# Mutating a minibinder against a putative ureidoglycolate lyase

The target is a putative ureidoglycolate lyase from the Rhizobium/Agrobacterium group.

Target sequence: MKTVTARPLTAEAFAPYGSVADISELENLVSLADAYEGTGEAKTPVLQLVQAKAMSGSPVISQMEIHPFSSQTFLPLDQSSSLIVVCEAGEDGMPDESTIKAFLASPSQIVTYRHGVMHHRLTPLAPSGRFAMTMWQTGRGGDTVLYPLHTPVSVDISDITP

Starting binder sequence: GYEDSMADFREKGEILTPSEVEIQRLLEEAAPVLVRLRDSGDEDDRARYRKYIKLIAKAKKRFLREGTEESLQEWVRVLRELVQ

All structures and outcomes here are a model's predictions, and none comes from an experiment.

## 1. L to M at position 64

What effect does L to M at position 64 have on the binder's affinity for the target?

Predicted affinity increases greatly. In the binder's third helix, leucine and methionine both rest against target P68. Elsewhere, binder L34 gains contact with target M94 and binder W75 with target V145, while binder K60 stops packing against target G93. The more flexible methionine may let the helices settle differently, though the contacts hardly explain so large a gain. This variant becomes the parent sequence.

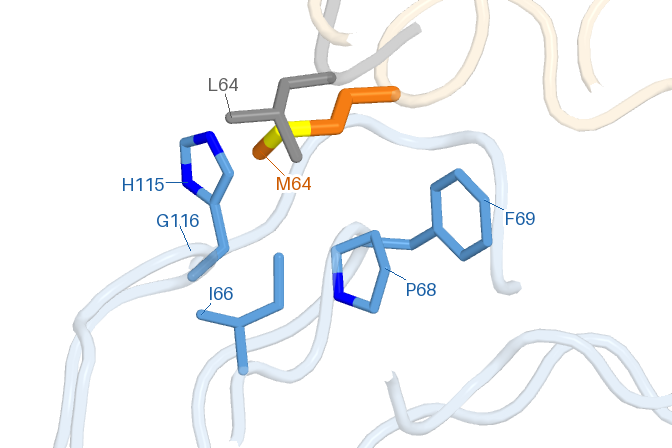
L to M at position 64, with the old side chain gray, the new one orange, and target I66, P68, F69, H115 and G116 blue. In every panel, a dashed line is a polar contact in that particular model; the description keeps to bonds found in a majority of the models.

## 2. F to Y at position 63

Is F to Y at position 63 expected to increase affinity for the target?

No; a large decrease is expected. Binder F63, in the third helix, lies against target loop residues P68 and F69, whereas tyrosine keeps only F69. The hydrogen bond from binder S5 to target Q63 also disappears, as does the contact of binder W75 with target V145. The added hydroxyl probably fits poorly against this nonpolar patch. The parent sequence keeps F63.

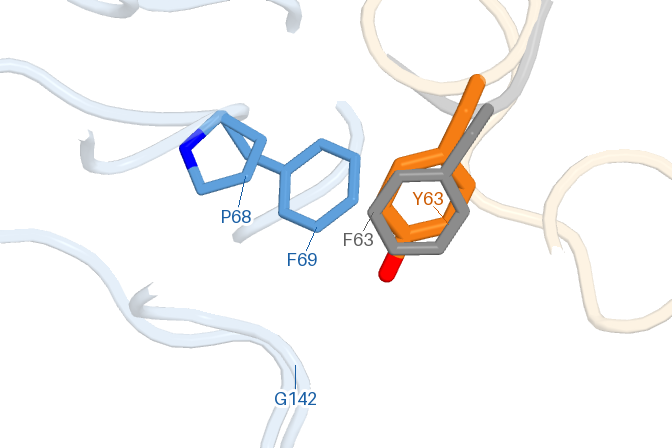
F to Y at position 63, beside target P68, F69 and G142.

## 3. Y to S at position 49

Does Y to S at position 49 weaken the interaction with the target?

Yes, the modelled interaction weakens. Binder Y49, in the third helix, only grazes target D92, and serine makes no lasting contact. Binder K60 regains packing against target G93 but loses its hydrogen bond to target Y147. The large ring may help position the helix despite its marginal contact, and Y49 stays.

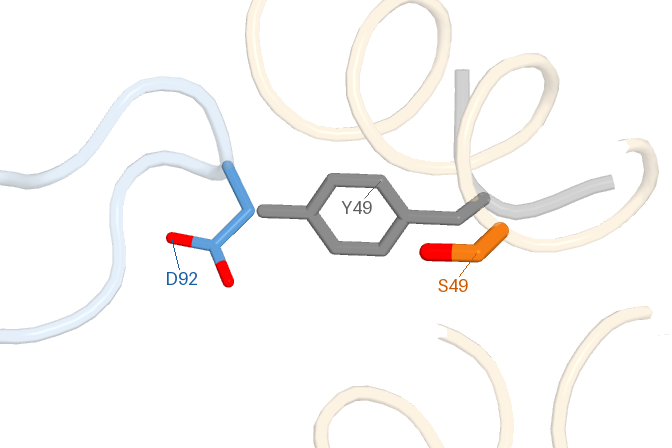
Y to S at position 49, near target D92.

## 4. E to R at position 66

Is the variant with E to R at position 66 better, worse or the same as the parent sequence for binding?

It is predicted to be about the same. Either side chain at this third-helix position just brushes target E41 and R140. Reversing the charge probably matters little because neither engages them closely. The mutation is not carried forward.

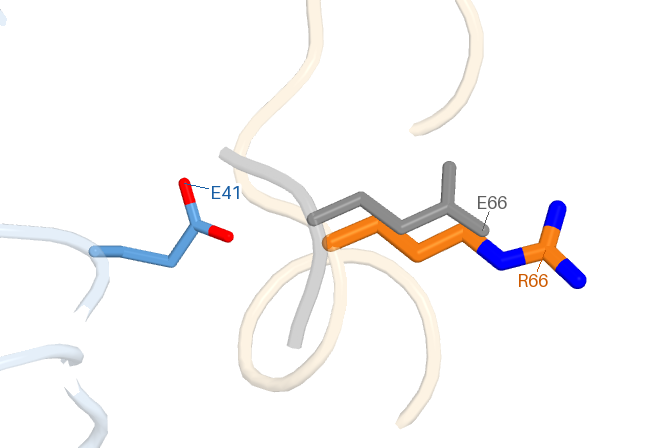
E to R at position 66, near target E41.

## 5. F to Y at position 9

True or false: F to Y at position 9 strengthens binding to the target?

False; predicted binding is essentially unchanged. Binder F9, in the first helix, sits against target T144 and L146. Tyrosine preserves that packing and adds hydrogen bonds to the backbone of both residues. These may only repay the cost of taking the hydroxyl out of water. The parent sequence keeps F9.

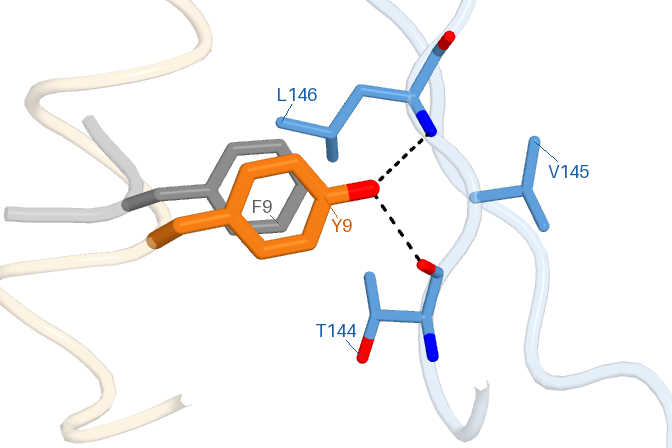
F to Y at position 9, with target T144, V145 and L146.

## 6. E to F at position 20

If E to F at position 20 goes into the binder, is the complex more or less stable?

It is computed to be more stable. Binder E20, in the second helix, contacts target G141 and G142 and hydrogen-bonds to the G142 backbone. Phenylalanine gives up that bond and lies against target G142 and V145, suggesting that a nonpolar ring suits this surface better than a carboxylate.

Binder I15 also gains contact with target R140 and G141, although binder E14 now sits near the like-charged target D143 and binder W75 leaves target Y147. The mutation joins the parent sequence.

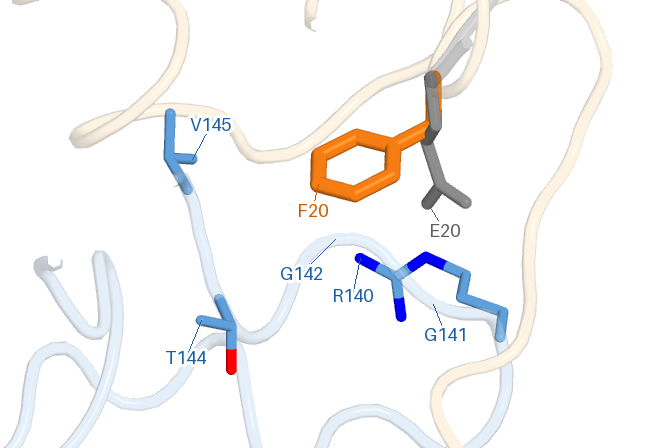
E to F at position 20, alongside target R140, G141, G142, T144 and V145.

## 7. E to D at position 14

How does E to D at position 14 affect affinity for the target?

Predicted affinity decreases. From a binder loop, E14 hydrogen-bonds to the backbone of target G142, D143 and T144, and rests against D143 despite their shared charge. Aspartate makes only glancing contact with target T144. It has the same charge but is one methylene shorter, so lost reach is the likely cause. E14 stays.

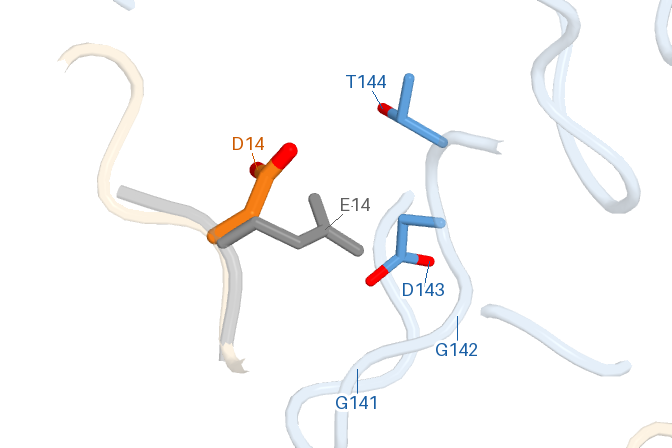
E to D at position 14, beside target G141, G142, D143 and T144.

## 8. E to D at position 14 and A to L at position 31

Are E to D at position 14 and A to L at position 31 together expected to increase affinity?

No; a decrease is expected. Binder D14 hydrogen-bonds to target T144 here, but lacks glutamate's bonds to the backbone of target G142 and D143. In the second helix, binder A31 scarcely reaches target M94 and P148, while leucine packs against both, plus L149 and H150. Binder L27 also gains packing with target M94, and binder K60 with target G93.

Since aspartate alone is unfavorable, the added packing plausibly fails to offset it, but leucine's own effect is not isolated. Neither mutation is kept.

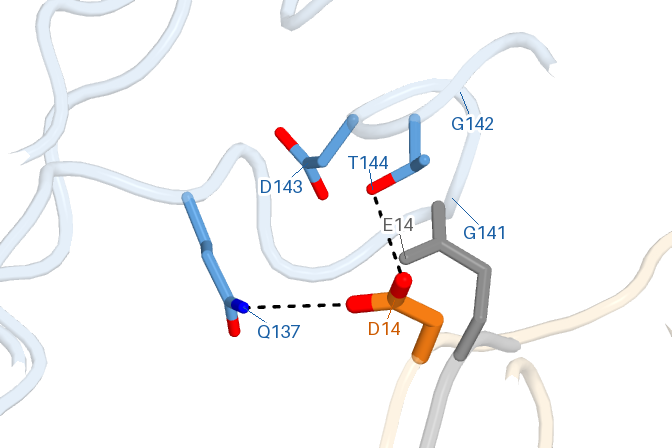
E to D at position 14, with target Q137, G141, G142, D143 and T144.

## 9. K to W at position 60

Does K to W at position 60 weaken the interaction with the target?

Yes, it is predicted to weaken it severely. Binder K60, in the third helix, hydrogen-bonds to target Y147 and to the backbone of target G93. The tryptophan variant cannot be placed reliably on the target, so its contacts are unknown. A bulky, rigid ring probably cannot replace a slender chain tipped with an amino group here. K60 stays.

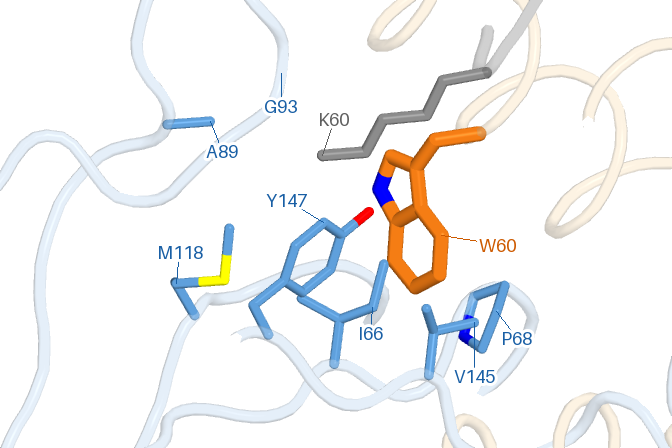
K to W at position 60, laid onto the earlier design's pose, with target residues including P68, G93, M118 and Y147.

## 10. E to Y at position 28

Does the variant with E to Y at position 28 bind better than the parent sequence, worse, or the same?

Its predicted binding is about the same. Binder E28, in the second helix, touches target P148. Tyrosine extends along target strand residues L146, Y147 and P148 and hydrogen-bonds to target Q63. The contacts do not explain why this broader footprint brings no benefit. The parent sequence keeps E28.

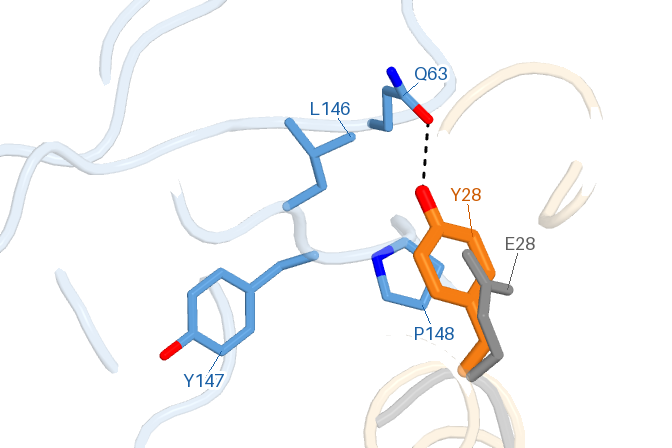
E to Y at position 28, near target Q63, L146, Y147 and P148.

## 11. F to Y at position 9

True or false: with F20 now in the binder, F to Y at position 9 strengthens binding?

False; computed binding again stays about level. Both rings contact target T144 and L146, and tyrosine again adds hydrogen bonds to their backbone. The agreement between the two backgrounds suggests that the hydroxyl adds little to what the ring provides. F9 stays.

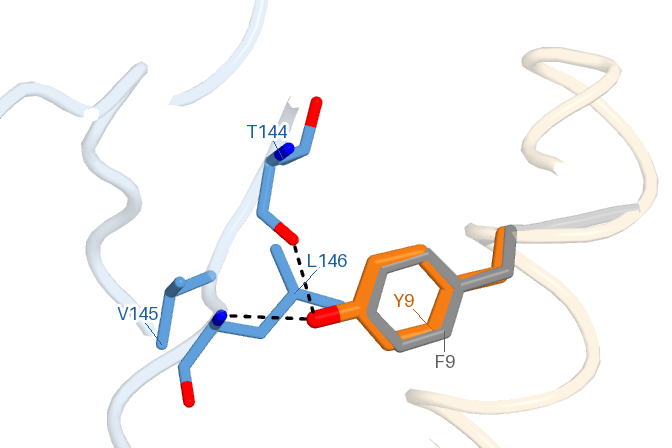
F to Y at position 9, beside target T144, V145 and L146.

## 12. F to L at position 63

With F to L at position 63 in the binder, is the complex more or less stable?

It is predicted to be far less stable. The mutation removes the ring that covers target P68 and F69, and no trustworthy arrangement of the complex emerges. Leucine is also nonpolar, so hydrophobicity alone seems insufficient. Together with the tyrosine result, this points to a need for a flat ring without a polar tip. F63 stays.

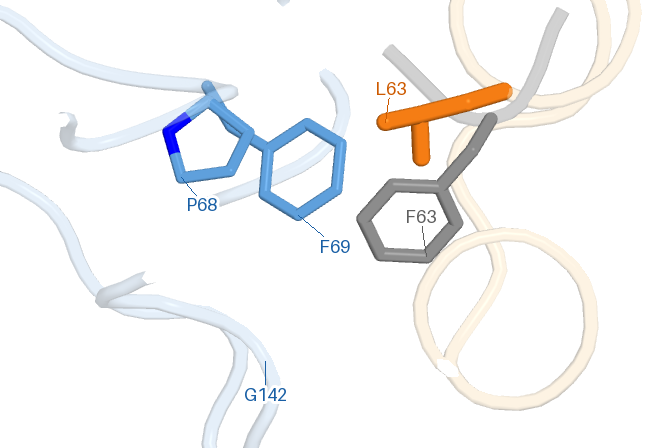
F to L at position 63, laid onto the earlier design's pose, with target P68, F69 and G142.

## 13. D to Y at position 8

What does D to Y at position 8 do to affinity for the target?

Predicted affinity increases. Binder D8, in the first helix, only skims target Q63, R121 and L146. Tyrosine packs against target R121 and L146 and hydrogen-bonds to target E65. It probably bridges a gap that aspartate cannot, while offering the acidic E65 a hydrogen-bond donor. The mutation enters the parent sequence.

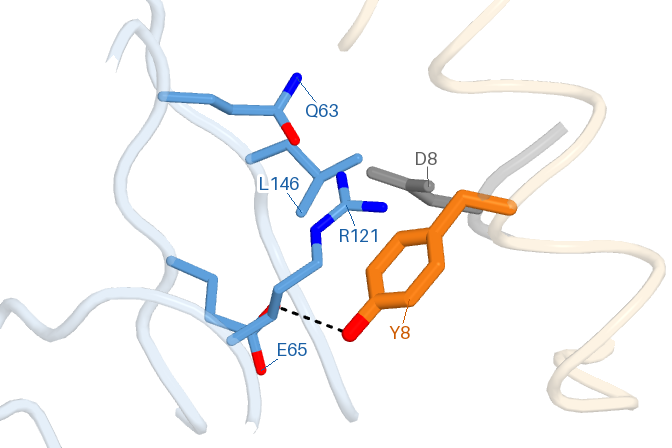
D to Y at position 8, among target Q63, E65, R121 and L146.

## 14. A to L at position 57

Is A to L at position 57 expected to increase affinity for the target?

No; a steep drop is expected. Binder A57, in the third helix, lightly touches target E91. The leucine variant's placement is too uncertain to reveal contacts. One plausible reading is that the helix runs too close to this target loop to admit a larger side chain. A57 stays.

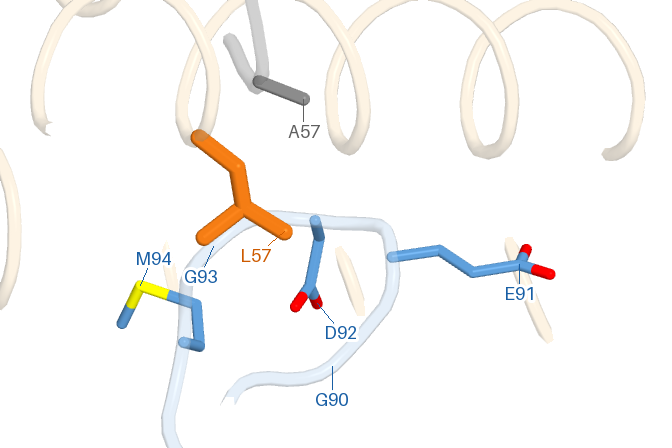
A to L at position 57, laid onto the earlier design's pose, beside target G90 through M94.

## 15. I to L at position 23 and I to A at position 53

Do I to L at position 23 and I to A at position 53 together weaken the interaction?

No, the modelled interaction tightens. In the second helix, binder I23 has no persistent target contact, and leucine just reaches target V145. In the third helix, binder A53 contacts target E91 and D92, as isoleucine does. Binder Y49 now packs against target E91 and hydrogen-bonds to target D92, and binder L27 meets target M94.

The smaller alanine may let its helix approach the acidic loop, but neither mutation is tested alone, so the credit belongs to the pair. Both are carried forward.

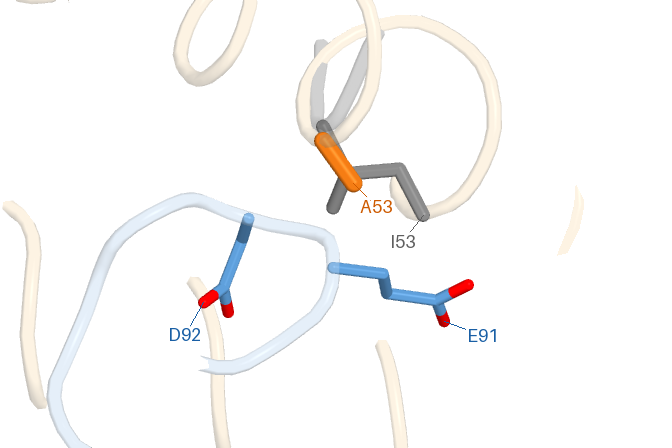
I to A at position 53, next to target E91 and D92.

## 16. L to R at position 34

For binding the target, is L to R at position 34 better, worse or the same as the parent sequence?

The prediction is about the same. In the second helix, arginine retains leucine's contacts with target D92 and M94, adding a salt bridge to D92 and a hydrogen bond to the backbone of target P95. Binder A30 and I56 gain contact with target M94 as binder L27 loses it, and binder A57 meets target D92. The cost of desolvating and ordering arginine may cancel these gains. L34 stays.

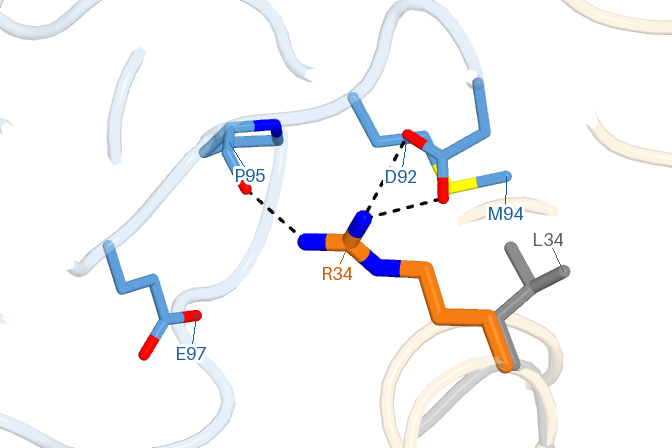
L to R at position 34, with target D92, M94, P95 and E97.

## The resulting design and what the target favors

The best design is variant 15, predicted to bind far better than the start. It carries D to Y at position 8, E to F at position 20, I to L at position 23, I to A at position 53 and L to M at position 64.

Final binder sequence: GYEDSMAYFREKGEILTPSFVELQRLLEEAAPVLVRLRDSGDEDDRARYRKYAKLIAKAKKRFMREGTEESLQEWVRVLRELVQ

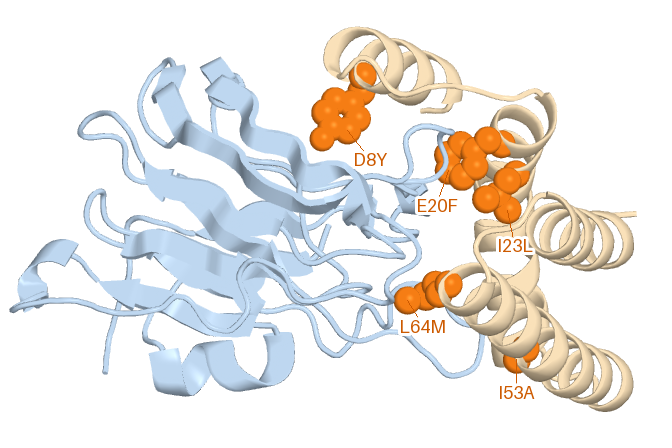
The whole final complex, with the target pale blue, the binder pale orange and the side chains that differ from the start as orange spheres.

Along target residues 140 to 148, the predictions favor aromatic side chains at binder positions 8, 9 and 20, with Y8 also bonding to target E65 and either phenylalanine or tyrosine serving at position 9. Binder Q24 adds a hydrogen bond to the backbone of target L146. Glutamate is preferred to aspartate at binder position 14, although its backbone bonds do not persist in the final model.

At target P68 and F69, they favor phenylalanine at binder position 63 and methionine at 64. Along target E91 to M94, they favor lysine at binder position 60, tyrosine at 49 and a small alanine at 57, plus alanine at 53 when paired with leucine at 23.

The predictions argue against tyrosine or leucine at binder position 63, bulky replacements at 57 and 60, and shorter side chains at 14 and 49. Extra hydrogen bonds or a salt bridge at positions 9, 28 and 34 leave predicted binding about level, so added contacts alone are no reason to keep a mutation.